Designing a small binder for an HD domain-containing protein

How can a small protein grip a surface that mixes oily rings with charged side chains? That is the problem posed by this site on an HD domain-containing protein from unclassified Lachnospiraceae. Covering nonpolar surface is generally favorable, while taking a charge out of water has a cost that its new partners must repay.

Target sequence: MREEIIKKAADFLQTELRKTVGFTDRTERMVEYRIEHSFRVARIAREIAKGEGFDEERMYVAALLHDIGYTVQYESAEDASRHGRVGAEIARPFFKELGYTDAEVEEMCYGIAIHVDDTSDFSGERTPFALTVGDADNIDRFDAYRIYEGLEFMKFSEMPLAEQIDFTDKRISKLKQFREYPYGTKTADNMWHEKVDFQLEYFNRLKNQLESSSIATI

Starting binder, 90 residues: DDDEKRALFKLMIRVFFLLEAAYYKDRNNEEVNRLRDVFMSMDVDDDDEDDDEELEEAADKLAQKGQDSKLVKAARRFLRLRRRRRRRRR

Here is the predicted structure of the unmutated complex.
């Protein structure tokens, strides 16, 4: 990958997202968290591109800007669901400035456009490249950091023991179902299974520990 | 097809986390409890129309009470996609 191109993309992302501090109660921490997430998604997408043999630089740059649509202030949750499509239009002139061909720009923008809402009503060829933006985004959502965030958000430590066990059981049950998510590439599918299997391992061990937290029935 | 299946999985994940938050906020909410009981047994390939009807009824009662609007919207979207996919498979 060309370091100059990567630096320009990273600078664009950080500059534009940092302008949104204060938008609809956005704190500086929330904006930095989205920048951090964007870098992780780009690295995941590059790894998928390497495993599949398509262009690592274009994949990294497209995935890095996948949430650039959050530079627009939305009035409702329904409007915010369009941030992929809005982000593609923000990114388009920037990709052209980087020197990508029209065909390259269109594929990168299409991947960004469909990463949130990939229903069949948005026309275009759903290539492995295009699907990888959303795949990488979803893989990051289930990595180790999200275990901590989920438990913190739910105030798990404040739940009575019986509720902690119920929470953990329900999480294990749904993770088994989520494991069957149909990814756009074999590389992404393998990475997804690895992440979900790590979460299953964590929650199965937690379940055993929680079940040992009272008088044993035997 | 695969595109609709991906969309259904994304909605299922969203409904799960919204439902989790609603349930642990108020364990005594009958409509949330019904949603949870039905939803935990469902997957994207499940064709059980009785489950769809029960999920819809619980979501409608939450809407009538003005509760959990994000969850209600996500559940209704999930049901719409499931029903559309079922019709296309028939």
């Amino acid at each position: 990958m060309r370091e100059e191109i990567i630096k320009k993309a990273a600078d664009f992302l950080q500059t534009e997202l940092r302008k949104t501090v204060g938008f609809t109660d956005r704190t500086e921490r929330m904006v930095e968290y989205r920048i951090e997430h964007s870098f992780r998604v780009a690295r995941i997408a590059r790894e998928i591109a390497k495993g599949e043999g398509f262009d690592e630089e274009r994949m990294y740059v497209a995935a890095l800007l996948h949430d650039i649509g959050y530079t627009v202030q939305y009035e409702s949750a329904e409007d915010a669901s369009r941030h992929g499509r809005v982000g593609a239009e923000i990114a388009r002139p920037f990709f052209k400035e980087l020197g990508y061909t029209d065909a390259e720009v269109e594929e990168m923008c299409y991947g960004i456009a469909i990463h949130v809402d990939d229903t069949s009503d948005f026309s275009g060829e759903r290539t492995p490249f295009a699907l990888t933006v959303g795949d990488a985004d979803n893989i990051d959502r289930f990595d180790a950091y999200r275990i901590y965030e989920g438990l913190e958000f739910m105030k798990f430590s404040e739940m009575p023991l019986a509720e902690q066990i119920d929470f953990t059981d329900k999480r294990i049950s749904k993770l088994k179902q989520f494991r069957e998510y149909p990814y756009g590439t074999k590389t992404a599918d393998n990475m997804w299974h690895e992440k979900v299997d790590f979460q299953l391992e964590y929650f199965n061990r937690l379940k055993n520990q929680l079940e040992s937290s009272s008088i044993a029935t035997i | 097809d695969d595109d609709e299946k991906r969309a259904l999985f994304k909605l299922m994940i969203r409904v799960f986390f919204l439902l989790e938050a609603a349930y642990y906020k108020d364990r005594n909410n009958e409509e949330v409890n019904r949603l949870r009981d039905v939803f935990m047994s469902m997957d994207v390939d499940d064709d059980d129309e009785d489950d769809d009807e029960e999920l819809e009824e619980a979501a409608d009662k939450l809407a009538q009470k003005g509760q959990d609007s994000k969850l209600v919207k996500a559940a209704r979207r999930f049901l719409r996609l499931r029903r559309r996919r079922r019709r296309r498979r028939r």

All the structures and binding effects here are computed, and none has been measured. Each mutant is made from, and compared with, the parent sequence, meaning the best design so far. Substitutions are always in the binder.

Q: Ile13, in the first helix, rests against the target's Phe142, Phe178 and Tyr181. What would you expect lysine in its place to do to binding?

A: Probably nothing, by prediction, and the parent stays. Lysine keeps Phe142 and hydrogen-bonds to the target's Asn138, which may offset the aromatic contacts it loses.

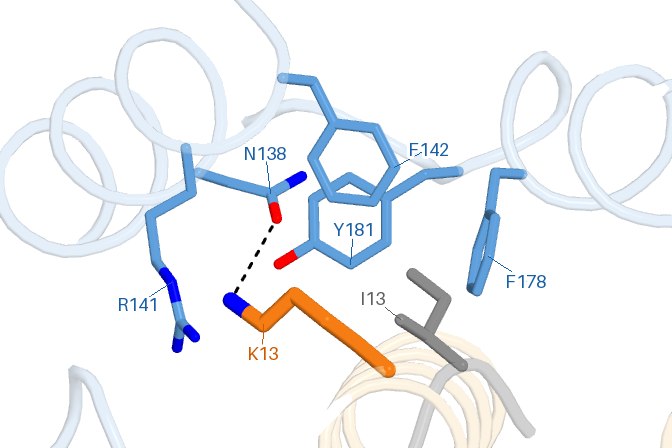
Lysine in place of Ile13 near the target's Asn138, Phe142 and Phe178, with the old side chain gray, the new one orange and target residues blue. The close-ups each come from a single predicted structure, whose polar contacts are dashed; the text counts only contacts that most of the models share.

Q: Arg84, in the fourth helix, has no lasting contact with the target. Does asparagine in its place strengthen the binder's hold?

A: No, predicted binding stays roughly where it was, and the parent is kept. Asparagine makes no steady contact either, which probably explains the indifference.

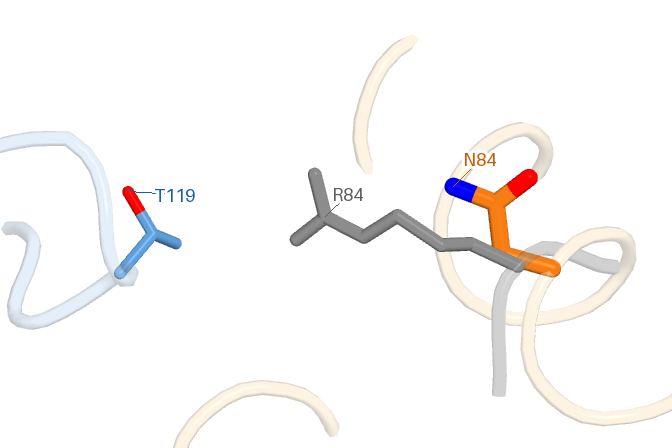
Asparagine in place of Arg84, shown with the target's Thr119.

Q: Arg36, in the second helix, forms a salt bridge with the target's Asp166 but lies against its positive Lys170. Briefly: tyrosine in place of Arg36, and binding?

A: It improves in the prediction, and this mutant becomes the parent. Tyrosine packs on the target's Met154. Gaining a nonpolar contact and removing a repulsion apparently outweigh the lost salt bridge.

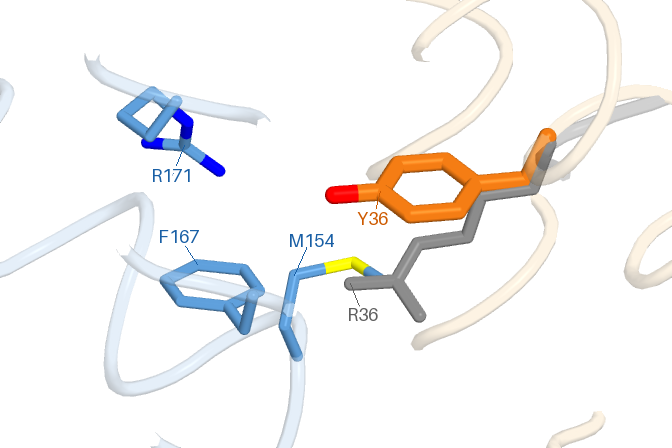
Tyrosine in place of Arg36 near the target's Met154, Phe167 and Arg171, with the old binder laid onto the new pose.

Q: Phe39, also in the second helix, lies against the target's Lys174 and hydrogen-bonds to it through the backbone. How would glutamate in place of Phe39 change the interaction?

A: It would weaken it greatly, according to the model, so it is dropped. The backbone bond survives and a salt bridge to Lys174 forms, but the binder's Val44 loses its backbone bond to the target's Gln177. An ion pair seems a poor replacement for a ring covering the lysine's hydrocarbon stem.

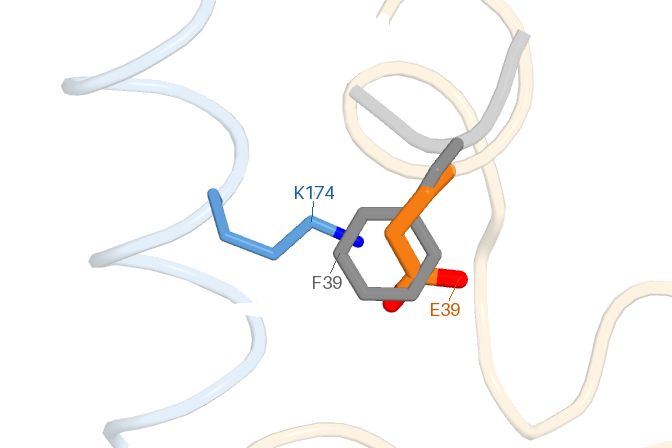
Glutamate in place of Phe39 beside the target's Lys174.

Q: Neighboring Met40 touches the target's Lys170 and Lys174. Will the target be bound less tightly with glutamine in place of Met40?

A: Yes, less tightly in the prediction, and the parent stays. Glutamine keeps only Lys170, and the binder's Val44 again loses its bond. A polar amide probably suits the lysine stems less well than methionine does.

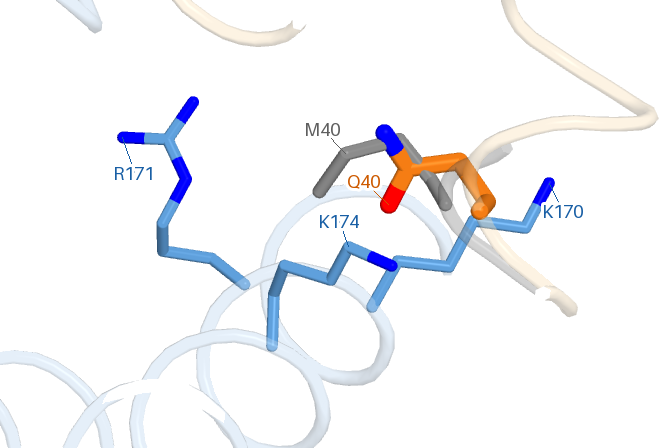
Glutamine in place of Met40 near the target's Lys170, Arg171 and Lys174.

Q: In the first helix, Arg6 pairs with the target's Asp118 and Asp135 and bonds to the backbone of Leu131 and Pro182. Arg14 only grazes the target's Ser81 and Val116. What would you expect from serine in place of Arg6 together with histidine in place of Arg14?

A: Weaker predicted binding, so neither is kept. Serine hydrogen-bonds to the target's Arg126, and histidine settles against Val116. Losing Arg6's polar network is the likelier cause, though the substitutions are not tested apart.

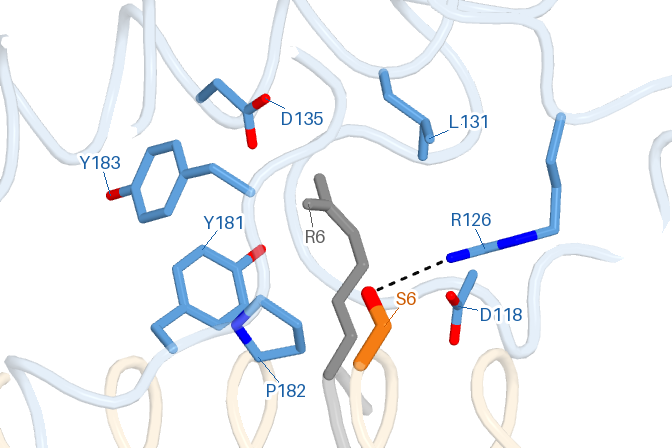
Serine in place of Arg6 near the target's Asp118, Arg126 and Asp135.

Q: Lys5 touches the target's Pro182, while Arg27, in a loop, touches its Lys155 and pairs with Glu158. Do phenylalanine in place of Lys5 and tryptophan in place of Arg27 strengthen the hold?

A: No, computed binding is about level, and the parent stays. The rings inherit the packing on Pro182 and Lys155, and the salt bridge goes. Their extra bulk finds no new partners.

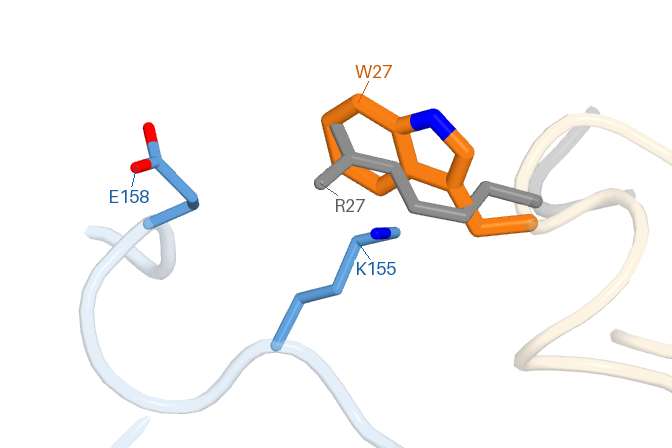
Tryptophan in place of Arg27 beside the target's Lys155 and Glu158.

Q: Lys10, in the first helix, bonds to the backbone of the target's His115, touches Val116 and pairs with Asp118. Arg14 is barely in contact. Briefly: proline in place of Lys10, glutamine in place of Arg14, and binding?

A: The pair impairs predicted binding and is discarded. Proline hardly reaches the target, glutamine has no steady contact, and the binder shifts, losing the salt bridges of its Arg6. Proline may distort the helix, but its effect is not isolated.

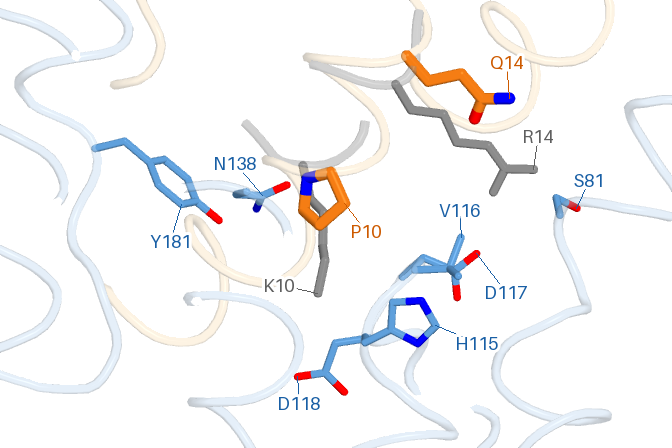
Proline in place of Lys10 and glutamine in place of Arg14 near the target's Ser81, His115, Val116 and Asp118.

Q: Phe9, in the first helix, lies on the target's Glu180, Tyr181 and Pro182. How would tyrosine in its place change the interaction?

A: It is predicted to strengthen it, and tyrosine joins the parent. The ring touches the same residues, and the binder's Met12 now reaches the target's Gln177. A hydroxyl may suit this partly polar edge, but the contacts do not clearly explain the gain.

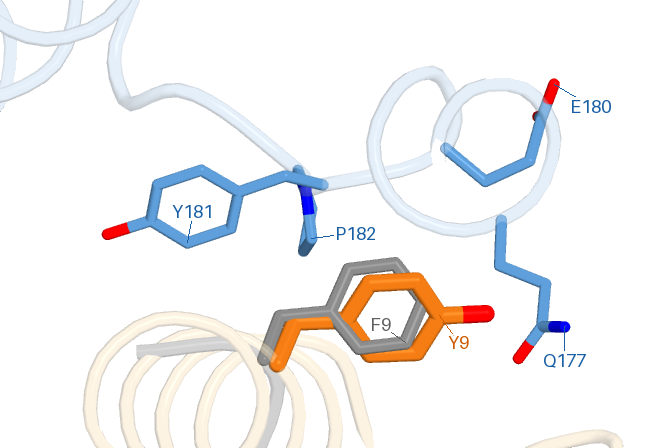
Tyrosine in place of Phe9 near the target's Glu180, Tyr181 and Pro182.

Q: Tyr9 now covers that edge, and Phe16 packs on the target's Phe142, Arg171 and Phe178. Will binding be looser with leucine in place of Tyr9 and isoleucine in place of Phe16?

A: No, it is modelled as about equally tight, and the parent stays. Leucine touches the target's Phe178 and Tyr181, and isoleucine its Lys174 and Phe178. Rearranged nonpolar packing seems to compensate for the lost rings.

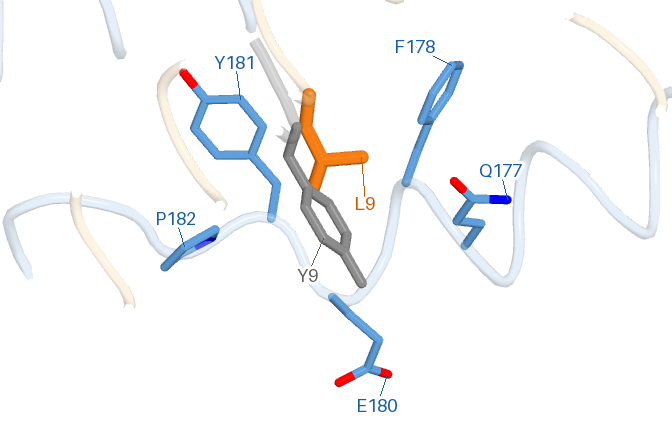
Leucine in place of Tyr9 near the target's Phe178, Tyr181 and Pro182.

Q: Lys70, in the fourth helix, touches the target's Ala77. What would you expect leucine in its place to do?

A: Probably nothing, the calculation says, so lysine remains. Leucine touches both Ala77 and the target's Ser81, but such small residues presumably offer little surface to bury.

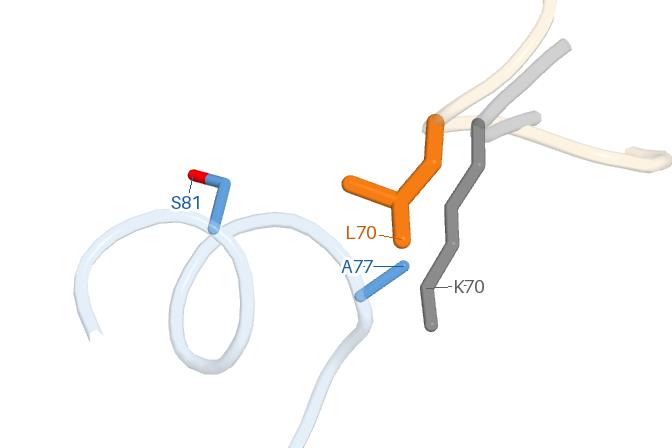
Leucine in place of Lys70 beside the target's Ala77 and Ser81.

Q: In the first helix, Met12 touches the target's Gln177 and Phe178, while Glu20 pairs with its Arg146 and Arg171 and touches Met154. Do isoleucine in place of Met12 and aspartate in place of Glu20 strengthen the hold?

A: No, predicted binding gets weaker, and both are dropped. Isoleucine loses Gln177, whereas aspartate keeps the salt bridges and adds the target's Phe153. Shorter reach at either position could be responsible, but the contacts do not settle it.

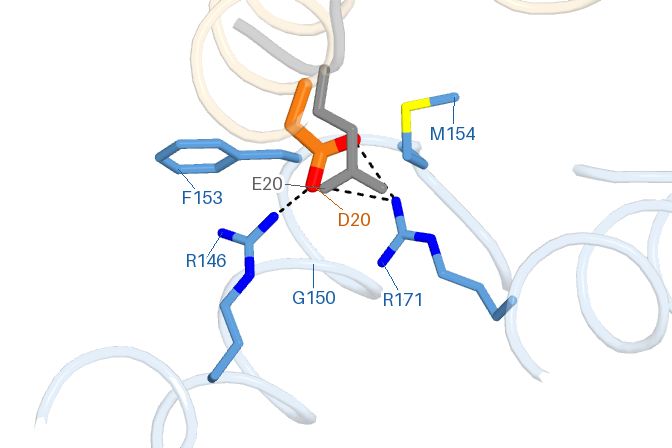
Aspartate in place of Glu20 near the target's Arg146, Phe153 and Arg171.

Q: Phe16 still sits against the target's Phe142, Arg171 and Phe178. Briefly: leucine in place of Phe16, and binding?

A: No real effect is predicted, and the parent stays. Leucine retains only Phe178. As isoleucine there also keeps that contact, a nonpolar side chain against Phe178 may be enough.

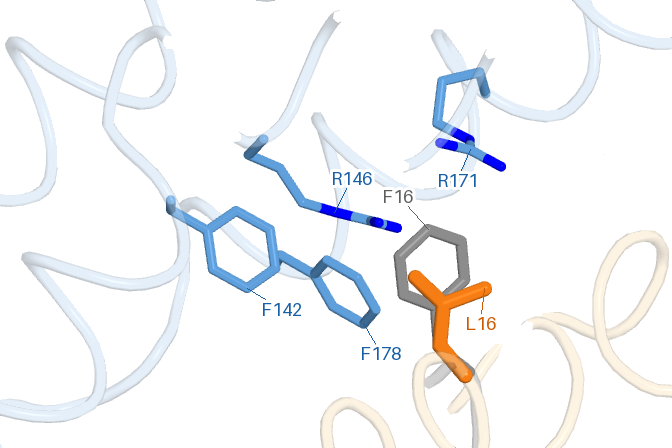
Leucine in place of Phe16 near the target's Phe142, Arg171 and Phe178.

Q: Met40 spans the target's Lys170 and Lys174. How would glutamate in its place change the interaction?

A: It would weaken it, by prediction, so methionine stays. Glutamate touches Lys170 without forming a salt bridge and loses Lys174, while the binder's Val44 loses its bond to the target's Gln177. As with glutamine, lost nonpolar cover is the likely reason.

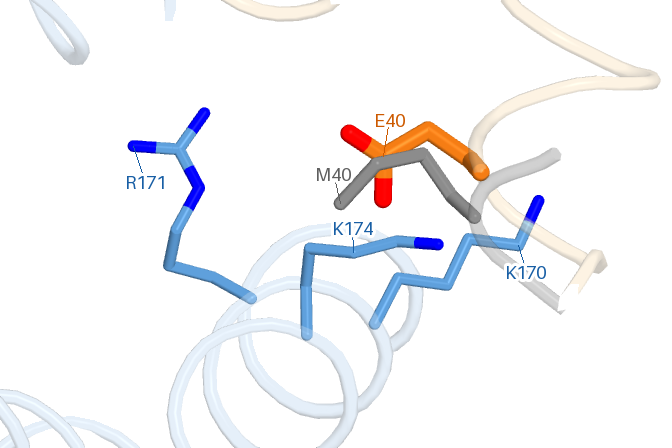
Glutamate in place of Met40 near the target's Lys170, Arg171 and Lys174.

Q: Phe17, in the first helix, packs on the target's Arg141, Phe142 and Arg146, and Arg27 still meets its Lys155 and Glu158. Will binding be looser with leucine in place of Phe17 and proline in place of Arg27?

A: No, it is predicted to be tighter, and both enter the parent. Leucine keeps Phe142 and Arg146, and proline keeps Lys155. Leucine may fit more easily, or proline may stiffen the loop, but neither can take the credit alone.

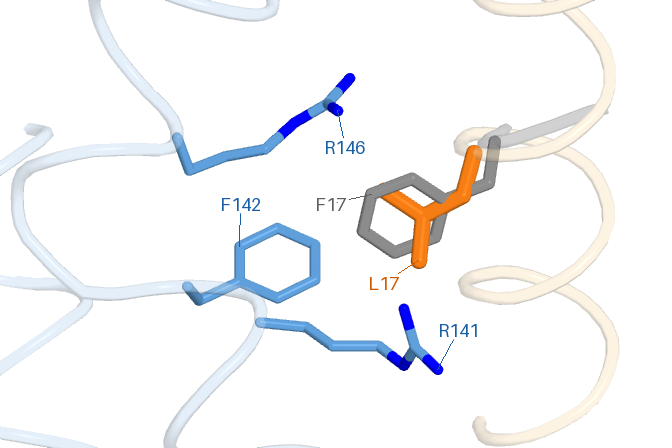
Leucine in place of Phe17 near the target's Arg141, Phe142 and Arg146.

Q: Lys10 now bonds to the backbone of the target's His115 and touches Val116, Asp117 and Tyr181. What would you expect from tyrosine in its place?

A: Probably no change in computed binding, so lysine stays. Tyrosine loses the hydrogen bond but keeps Val116 and Tyr181, and the binder's Arg77 pairs with the target's Asp118. The bond to His115 therefore looks replaceable.

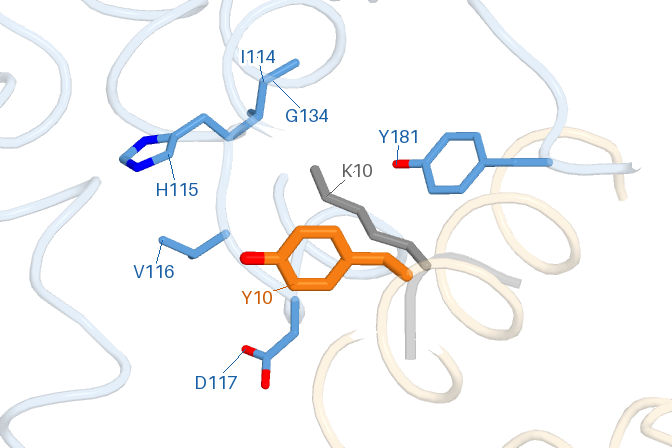
Tyrosine in place of Lys10 near the target's His115, Val116 and Tyr181.

The best design carries Tyr9, Leu17, Pro27 and Tyr36. It is predicted to bind far better than the start, with a confidently modelled interface.

Final sequence: DDDEKRALYKLMIRVFLLLEAAYYKDPNNEEVNRLYDVFMSMDVDDDDEDDDEELEEAADKLAQKGQDSKLVKAARRFLRLRRRRRRRRR

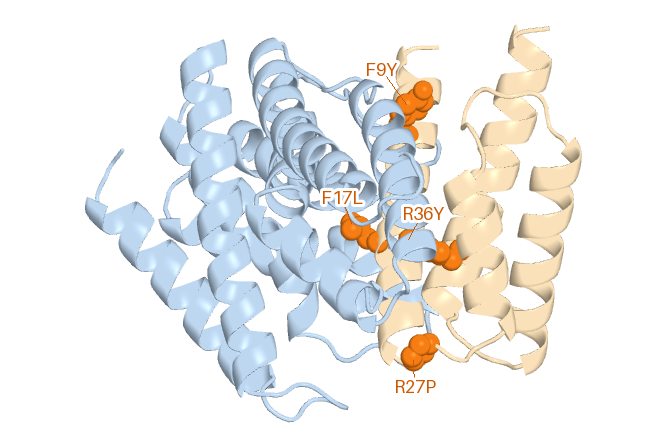
The final complex, with the target pale blue, the binder pale orange and the side chains that differ from the start as orange spheres.

What does this target want? The predictions favor a first helix that lays binder positions 9, 12, 13, 16 and 17 across the target's Phe142, Phe178 and Tyr181. These side chains are mainly nonpolar, with tyrosine preferred to phenylalanine at 9 and some freedom at 13 and 16. At the ends of this patch, the binder's Arg6 and Glu20 meet opposite charges and seem worth keeping, though each is changed only alongside another residue.

In the second helix, the predictions favor tyrosine at 36 against the target's Met154, and phenylalanine at 39 and methionine at 40 against its Lys174. They disfavor glutamate at 39 or 40 and glutamine at 40, despite the positive charges nearby. Proline is accommodated in the loop at 27 but is suspect in the helix at 10, and the changes tried at 70 and 84 offer no predicted gain.